# Editing a minibinder against an Acidobacteriota phosphoribosyltransferase domain-containing protein

The target is a phosphoribosyltransferase domain-containing protein from an Acidobacteriota bacterium.

Target sequence: MRRAIATRSSLRKKIKKTFSEKAIAKRIAKLGATIRKDAGDSHVLLLGILKGASFFLADLARAIPGEVSYGFIDVVRETADTEVAAATQINFLSWINISGKNVYLLKDVVSSGVIENYLLTQLRQKKPANLKLVALLDRADLRTVDISPDYSAFKVDHGGSYVGYGLELEGKHGNLPWIGRM

Starting minibinder: QLSLWDKVAEKGLVVEEGEVTIKDPNFVGPVVEAIQKEAAKEGLDVVFQLFIDKKKYVILRYKVYRPQ

The predicted pose of the binder on its target:
């Protein structure tokens, strides 16, 4: 009886810290310098894909020297009767003009690359001067399309779920200042 | 809530709807562009939804609509 109760209590999922707050800060600073070098003196526009890229966008915008603006793309996920479904709708374009701008699309995790490839195709039609994909986590082992992030903070090959630094699992753990896996 | 997908339907602007299953996700871009190109010949716009099923196929839903 006591062991059965303790066993249920001890089965609570444990989060393994993978990237510390300090490690994230170092990578963000390096990405900021890299993006400024890539952009030269041009104004940089960051587009963050909600909501997982929120922390990444906030820190990266502050880490890029010079003029930076930012906006958001809302990617609506819809659960269908099929087991996995993701509905993609771009909800920002009515108020953000990206034509002729130096644009960096920010994603929390790039796995299959399908959503990112679709977004890049749609955004290219708006004729930005430059368009690049920046990932917080690049899971290249899960890729199913022929794209890759132009830049990434971390490359990972673990198949588990990542949480923290804006990444949620079941609405939880997104406010951790570090990235862990479950 | 106020997505373009929902707005065009609420305003009665939709001319055509469809769904395409794309087994090779590399073709999502070309298929989207082809649908947009055909609609543009009639002066129409297109809005899309993407689903990824269990087999990793992409189910592309679209609405062809009259721009305002």

All structures and binding effects described here are computed predictions, not experimental measurements.

## Mutant 1: V46A

V46A scores about level with the starting design, which remains the incumbent. Position 46 lies in the binder's second strand, and neither valine nor the smaller alanine makes steady contact with the target. Elsewhere, binder P25 stops packing against target V145, at no evident cost.

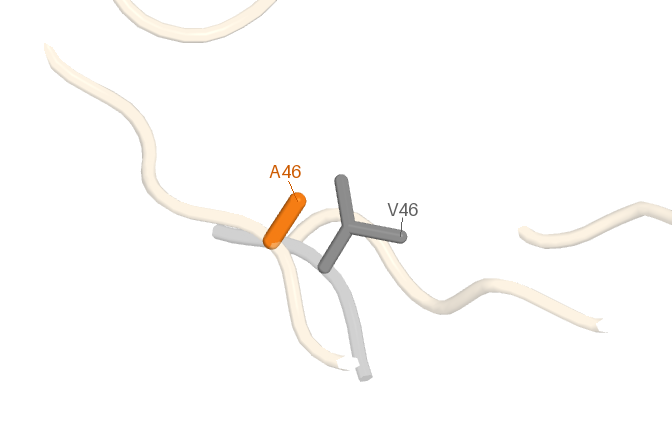
Close-up of V46A, with the old side chain gray and the new one orange; target residues, blue in these views, are too distant to appear. Each close-up shows one of several predicted models, with close polar atoms joined by dashes; a bond that most other predictions lack is treated as absent in the text.

## Mutant 2: K7L and E33L

With K7L and E33L together, predicted affinity is essentially unchanged, and neither edit is kept. Position 7, in the binder's first helix, has no lasting target contact as lysine or leucine. In the second helix, E33 packs against target T121, while L33 reaches both T121 and Q125. The wider nonpolar contact brings the pair no net benefit.

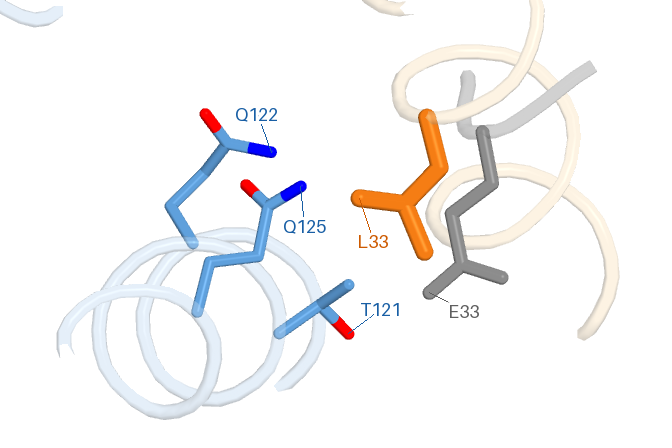
Close-up of E33L with target T121, Q122 and Q125.

## Mutant 3: I52M

I52M leaves computed binding about where it was, so the incumbent stands. Isoleucine at this second-strand position rests against target V114, and methionine does the same. The contact appears to tolerate a flexible, unbranched side chain as readily as a branched one.

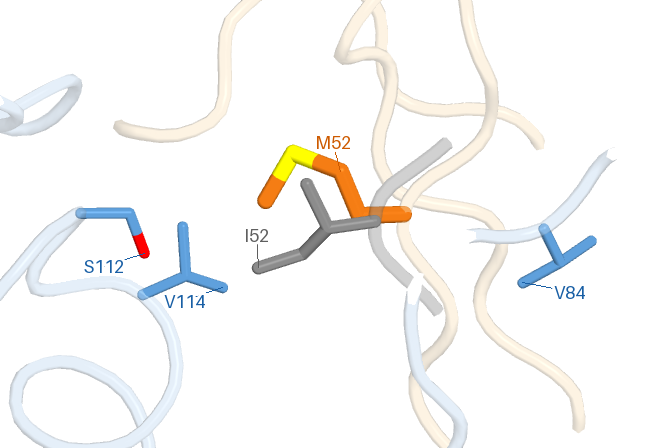
Close-up of I52M with target V84, S112 and V114.

## Mutant 4: F48Y and L50I

Predicted binding is weaker with F48Y and L50I, and the mutant is set aside. In the incumbent, both second-strand residues pack against Y118 on the target helix, and L50 also forms a backbone hydrogen bond with target A87. The mutant cannot be placed reliably on the target, so its contacts are unknown. The added hydroxyl at 48 or the shifted branch at 50 could disturb the fit, but the pair does not separate these possibilities.

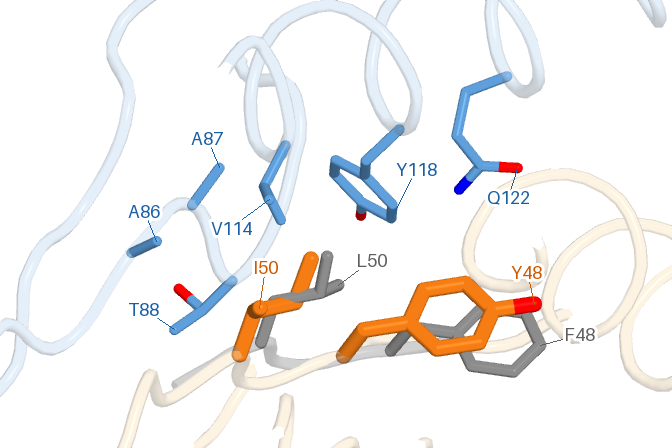
Close-up of F48Y and L50I with target A86, A87, T88, V114, Y118 and Q122.

## Mutant 5: N26R

N26R scores below the incumbent and is dropped. N26, in the binder's second helix, lies against target loop residues V145 and D146 and hydrogen-bonds to the D146 backbone. With arginine, the binder's position becomes uncertain. A positive charge might seem a good match for an aspartate, but the existing bond is to the main chain, and a short amide probably fits that geometry better.

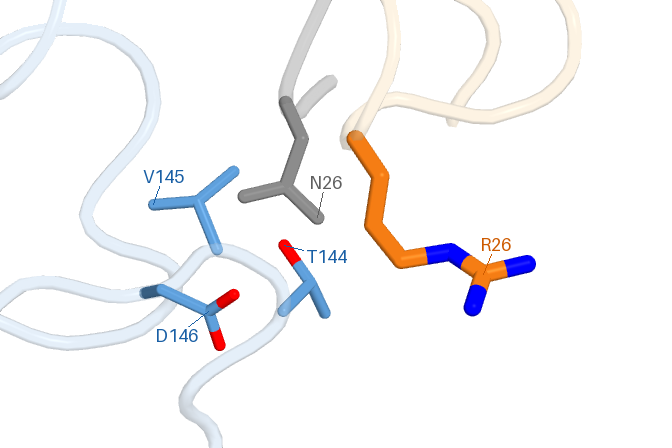
Close-up of N26R with target T144, V145 and D146.

## Mutant 6: G29P

Computed binding goes up sharply with G29P, which becomes the incumbent. G29, in the second helix, only grazes target T121, whereas the proline ring packs against it. Proline probably fills space that glycine leaves empty, and its restricted backbone may also steady this stretch of the binder. The gain comes despite the loss of the hydrogen bond from binder S3 to target Q89.

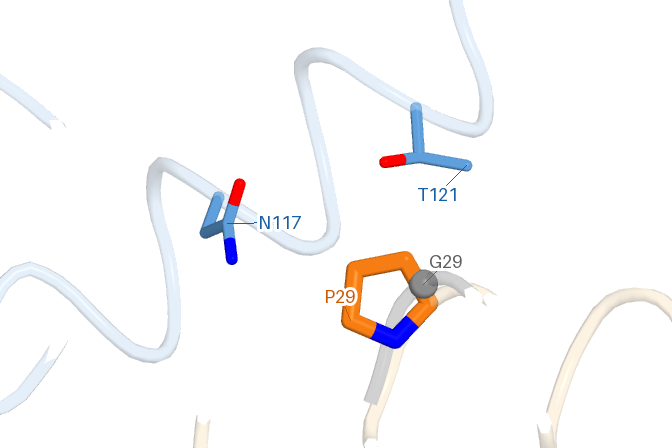
Close-up of G29P with target N117 and T121.

## Mutant 7: F48L

F48L lowers predicted affinity and is not carried forward. The phenylalanine in the second strand packs against target Y118, but leucine only brushes Y118 and A87. Being hydrophobic is apparently not enough here, and the reach and flat face of the ring probably matter. The earlier mutant containing tyrosine also scored lower, although its second edit prevents a clean comparison.

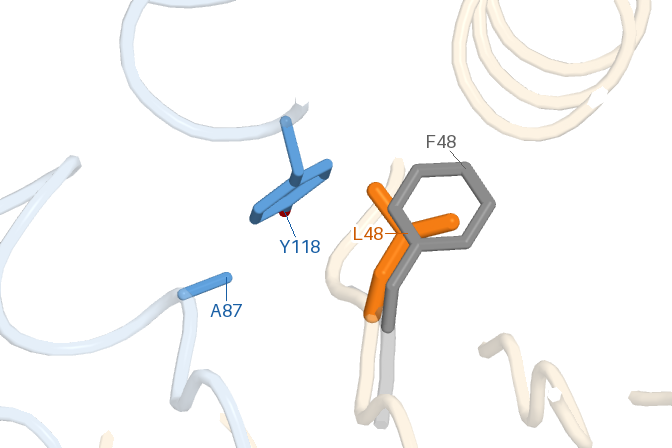
Close-up of F48L with target A87 and Y118.

## Mutant 8: D53T

D53T scores above the incumbent and replaces it. D53, in the second strand, makes only glancing contact with target loop residue E83, while T53 packs against it. Removing a negative charge beside a glutamate plausibly relieves repulsion, and threonine is also well suited to strands. Binder P25 loses its packing on target V145, which does not cancel the gain.

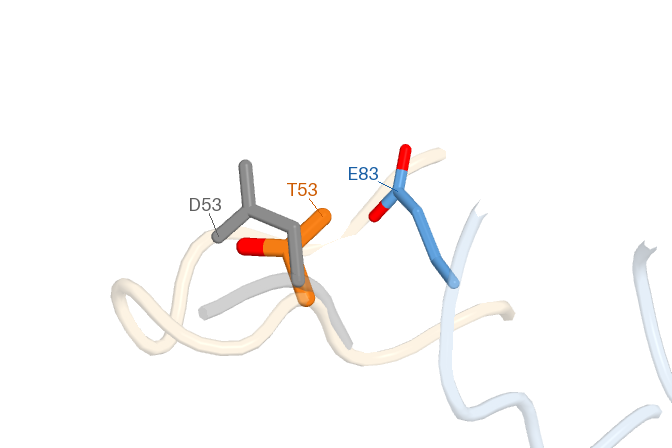
Close-up of D53T with target E83.

## Mutant 9: D45E

D45E makes no appreciable difference to predicted binding and is not kept. Neither acid at this second-strand position holds a contact with the target. The edit preserves the charge and adds a methylene group where there seems to be nothing to engage.

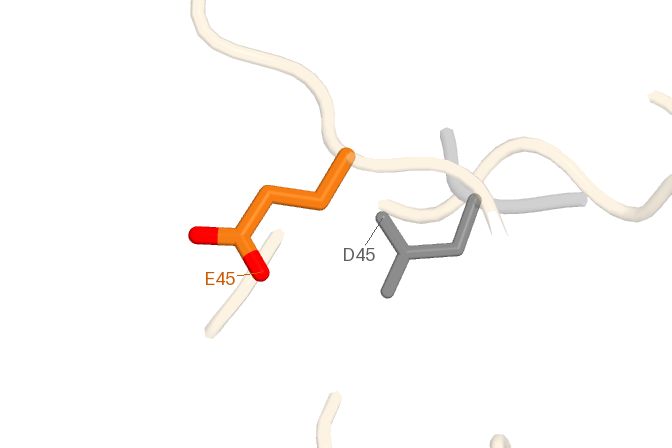
Close-up of D45E, with no target residue near enough to draw.

## Mutant 10: I52E

Predicted affinity is higher with I52E, and this mutant is the new incumbent. Glutamate keeps the packing that isoleucine had on target V114 and adds a hydrogen bond to target S112. Binder K54 also gains packing against target E83.

Isoleucine, methionine and glutamate all reach V114, so the nonpolar stem of glutamate seems sufficient for that contact. Its advantage probably comes from the polar tip, which can accept a hydrogen bond from serine.

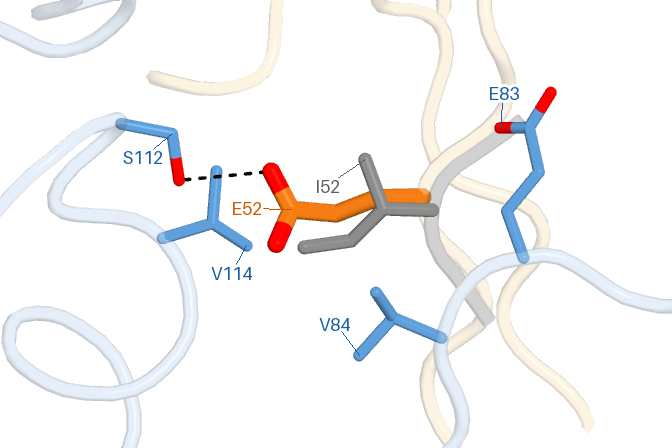
Close-up of I52E with target E83, V84, S112 and V114.

## Mutant 11: V47S

V47S scores about the same as the incumbent, which stays in place. Valine and serine alike make no persistent target contact from this second-strand position. Nearby, binder Q49 begins to pack against target Q89, without a noticeable effect on computed binding.

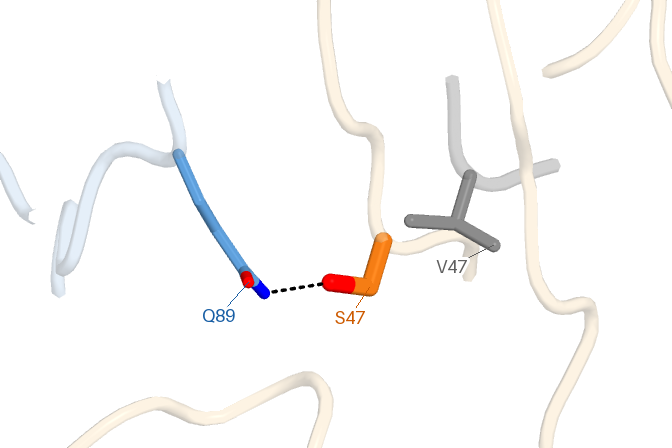
Close-up of V47S with target Q89.

## Mutant 12: Q49M and L50I

Together, Q49M and L50I make predicted binding stronger, and both are carried forward. Q49 hydrogen-bonds to target E78, whereas M49 lies against target Q89. In the incumbent, L50 packs on target Y118. I50 keeps that contact, adds target I115 and forms a backbone hydrogen bond with target T88. Binder S3 also regains its hydrogen bond to Q89.

Isoleucine favors strand geometry and may help the two backbones pair, while methionine offers a flexible packing surface. Neither edit is tested alone, so the credit belongs to the pair. L50I also appeared in the lower-scoring mutant 4, so its effect may depend on the surrounding sequence, or F48Y may have caused that drop.

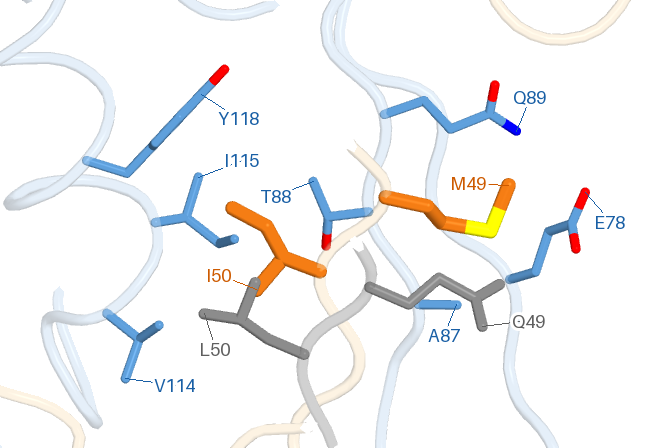
Close-up of Q49M and L50I with target E78, A87, T88, Q89, V114, I115 and Y118.

## Mutant 13: E33L and P67A

Computed binding holds steady with E33L and P67A, and the incumbent is retained. E33 now packs on target T121 and hydrogen-bonds to target Q125, while leucine packs on both. Position 67, in the binder's terminal loop, has no stable target contact before or after. As in mutant 2, leucine and glutamate seem about equally acceptable at 33, though both comparisons include another edit.

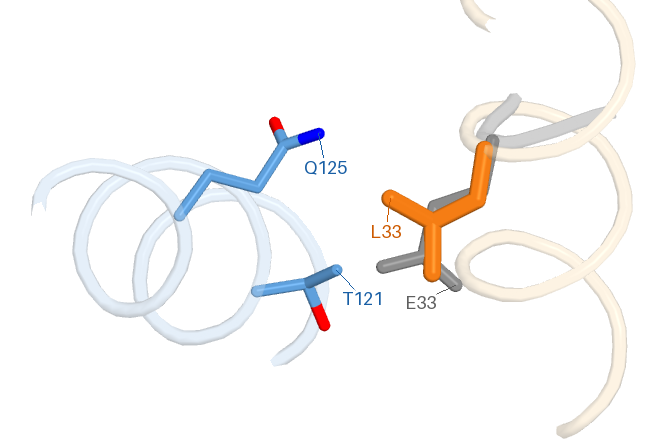
Close-up of E33L with target T121 and Q125.

## Mutant 14: P25H

With P25H, predicted affinity is lower, and the edit is discarded. P25, in the second helix, only skims target V114, T144 and V145. Histidine packs against V114 and T144 and hydrogen-bonds to T144, so the contacts do not explain the drop. One possibility is that proline supports the local backbone shape in a way that matters more than the added interactions.

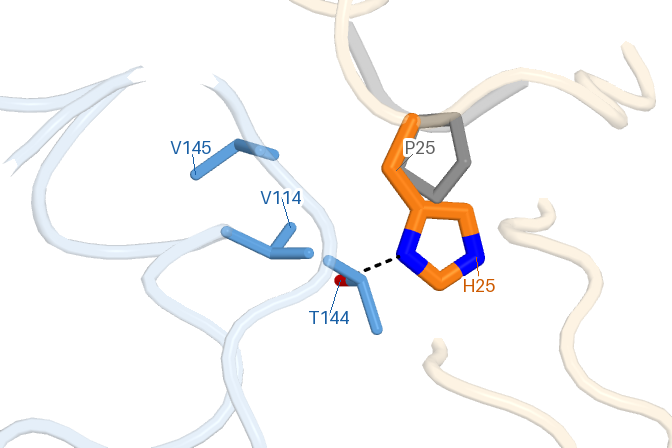
Close-up of P25H with target V114, T144 and V145.

## Mutant 15: K7Q

K7Q has little effect on predicted affinity and is left out. Glutamine, like lysine and leucine before it, finds no steady target partner from this first-helix position. Binder W5 stops packing on target Q89, with no clear penalty.

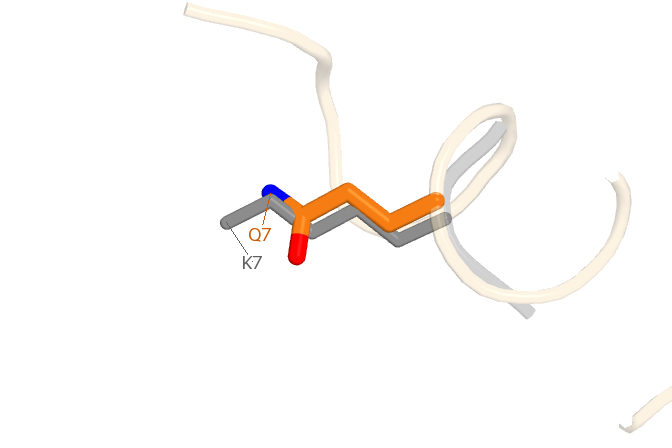
Close-up of K7Q, with no target residue within drawing range.

## Mutant 16: F51L

Computed binding goes down steeply with F51L, and the incumbent stands. F51, in the second strand, packs against target V84 and A87, while leucine keeps no steady contact with the target. The broad ring probably bridges these small nonpolar side chains in a way leucine cannot. The size of the drop suggests that it helps seat the whole strand.

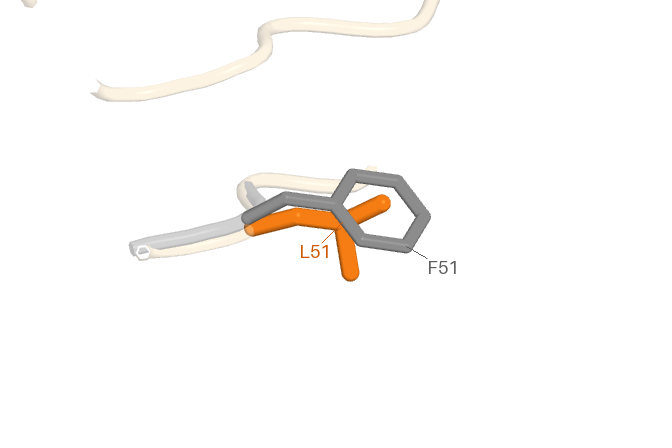
Close-up of F51L, with the old binder laid onto the new pose and no target residue close enough to draw.

## The final design

The best design overall is mutant 12, which carries G29P, Q49M, L50I, I52E and D53T. Its predicted binding is far stronger than that of the starting design, and its interface is modelled with confidence.

Final sequence: QLSLWDKVAEKGLVVEEGEVTIKDPNFVPPVVEAIQKEAAKEGLDVVFMIFETKKKYVILRYKVYRPQ

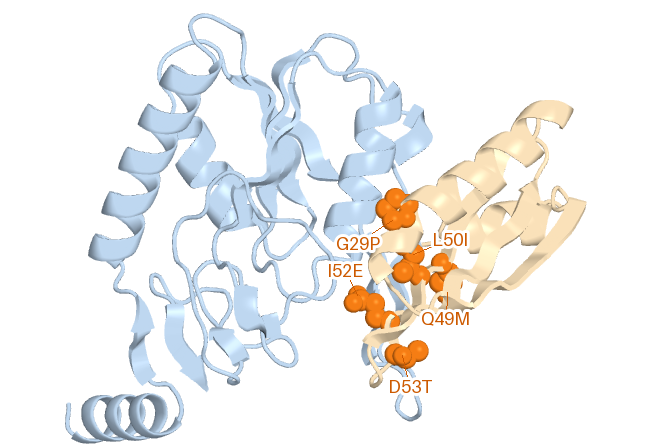
The final complex, with the target pale blue, the binder pale orange and the side chains that differ from the start as orange spheres.

## What this target wants from a binder

The predictions favor a binder strand that pairs with the target's backbone. Binder I50 bonds to target T88, E52 to A85 and A86, and K54 to the D81–E83 loop. Along this strand they favor an aromatic ring at 51 over target V84 and A87, and a side chain at 52 that can both pack on V114 and hydrogen-bond to S112. Methionine at 49 and isoleucine at 50 are favored as a pair, covering target Q89, I115 and Y118. Phenylalanine at 48 and uncharged threonine at 53 are also preferred to the alternatives tried, although neither is among the final model's steady contacts.

The binder's second helix supplies the other main surface. The predictions favor a compact proline at 29 against target N117 and T121, and a short amide at 26 for the D146 backbone. Binder V32 packs on Y118 and Q36 hydrogen-bonds to Q122 and Q125, but neither is varied here. Position 33 appears to accept glutamate or leucine.

The changes to avoid, according to these models, are leucine in place of either phenylalanine (especially F51), arginine at 26, histidine at 25 and a return to aspartate at 53. Edits at 7, 45, 46, 47 and 67, which lack steady target contacts, offer no predicted gain.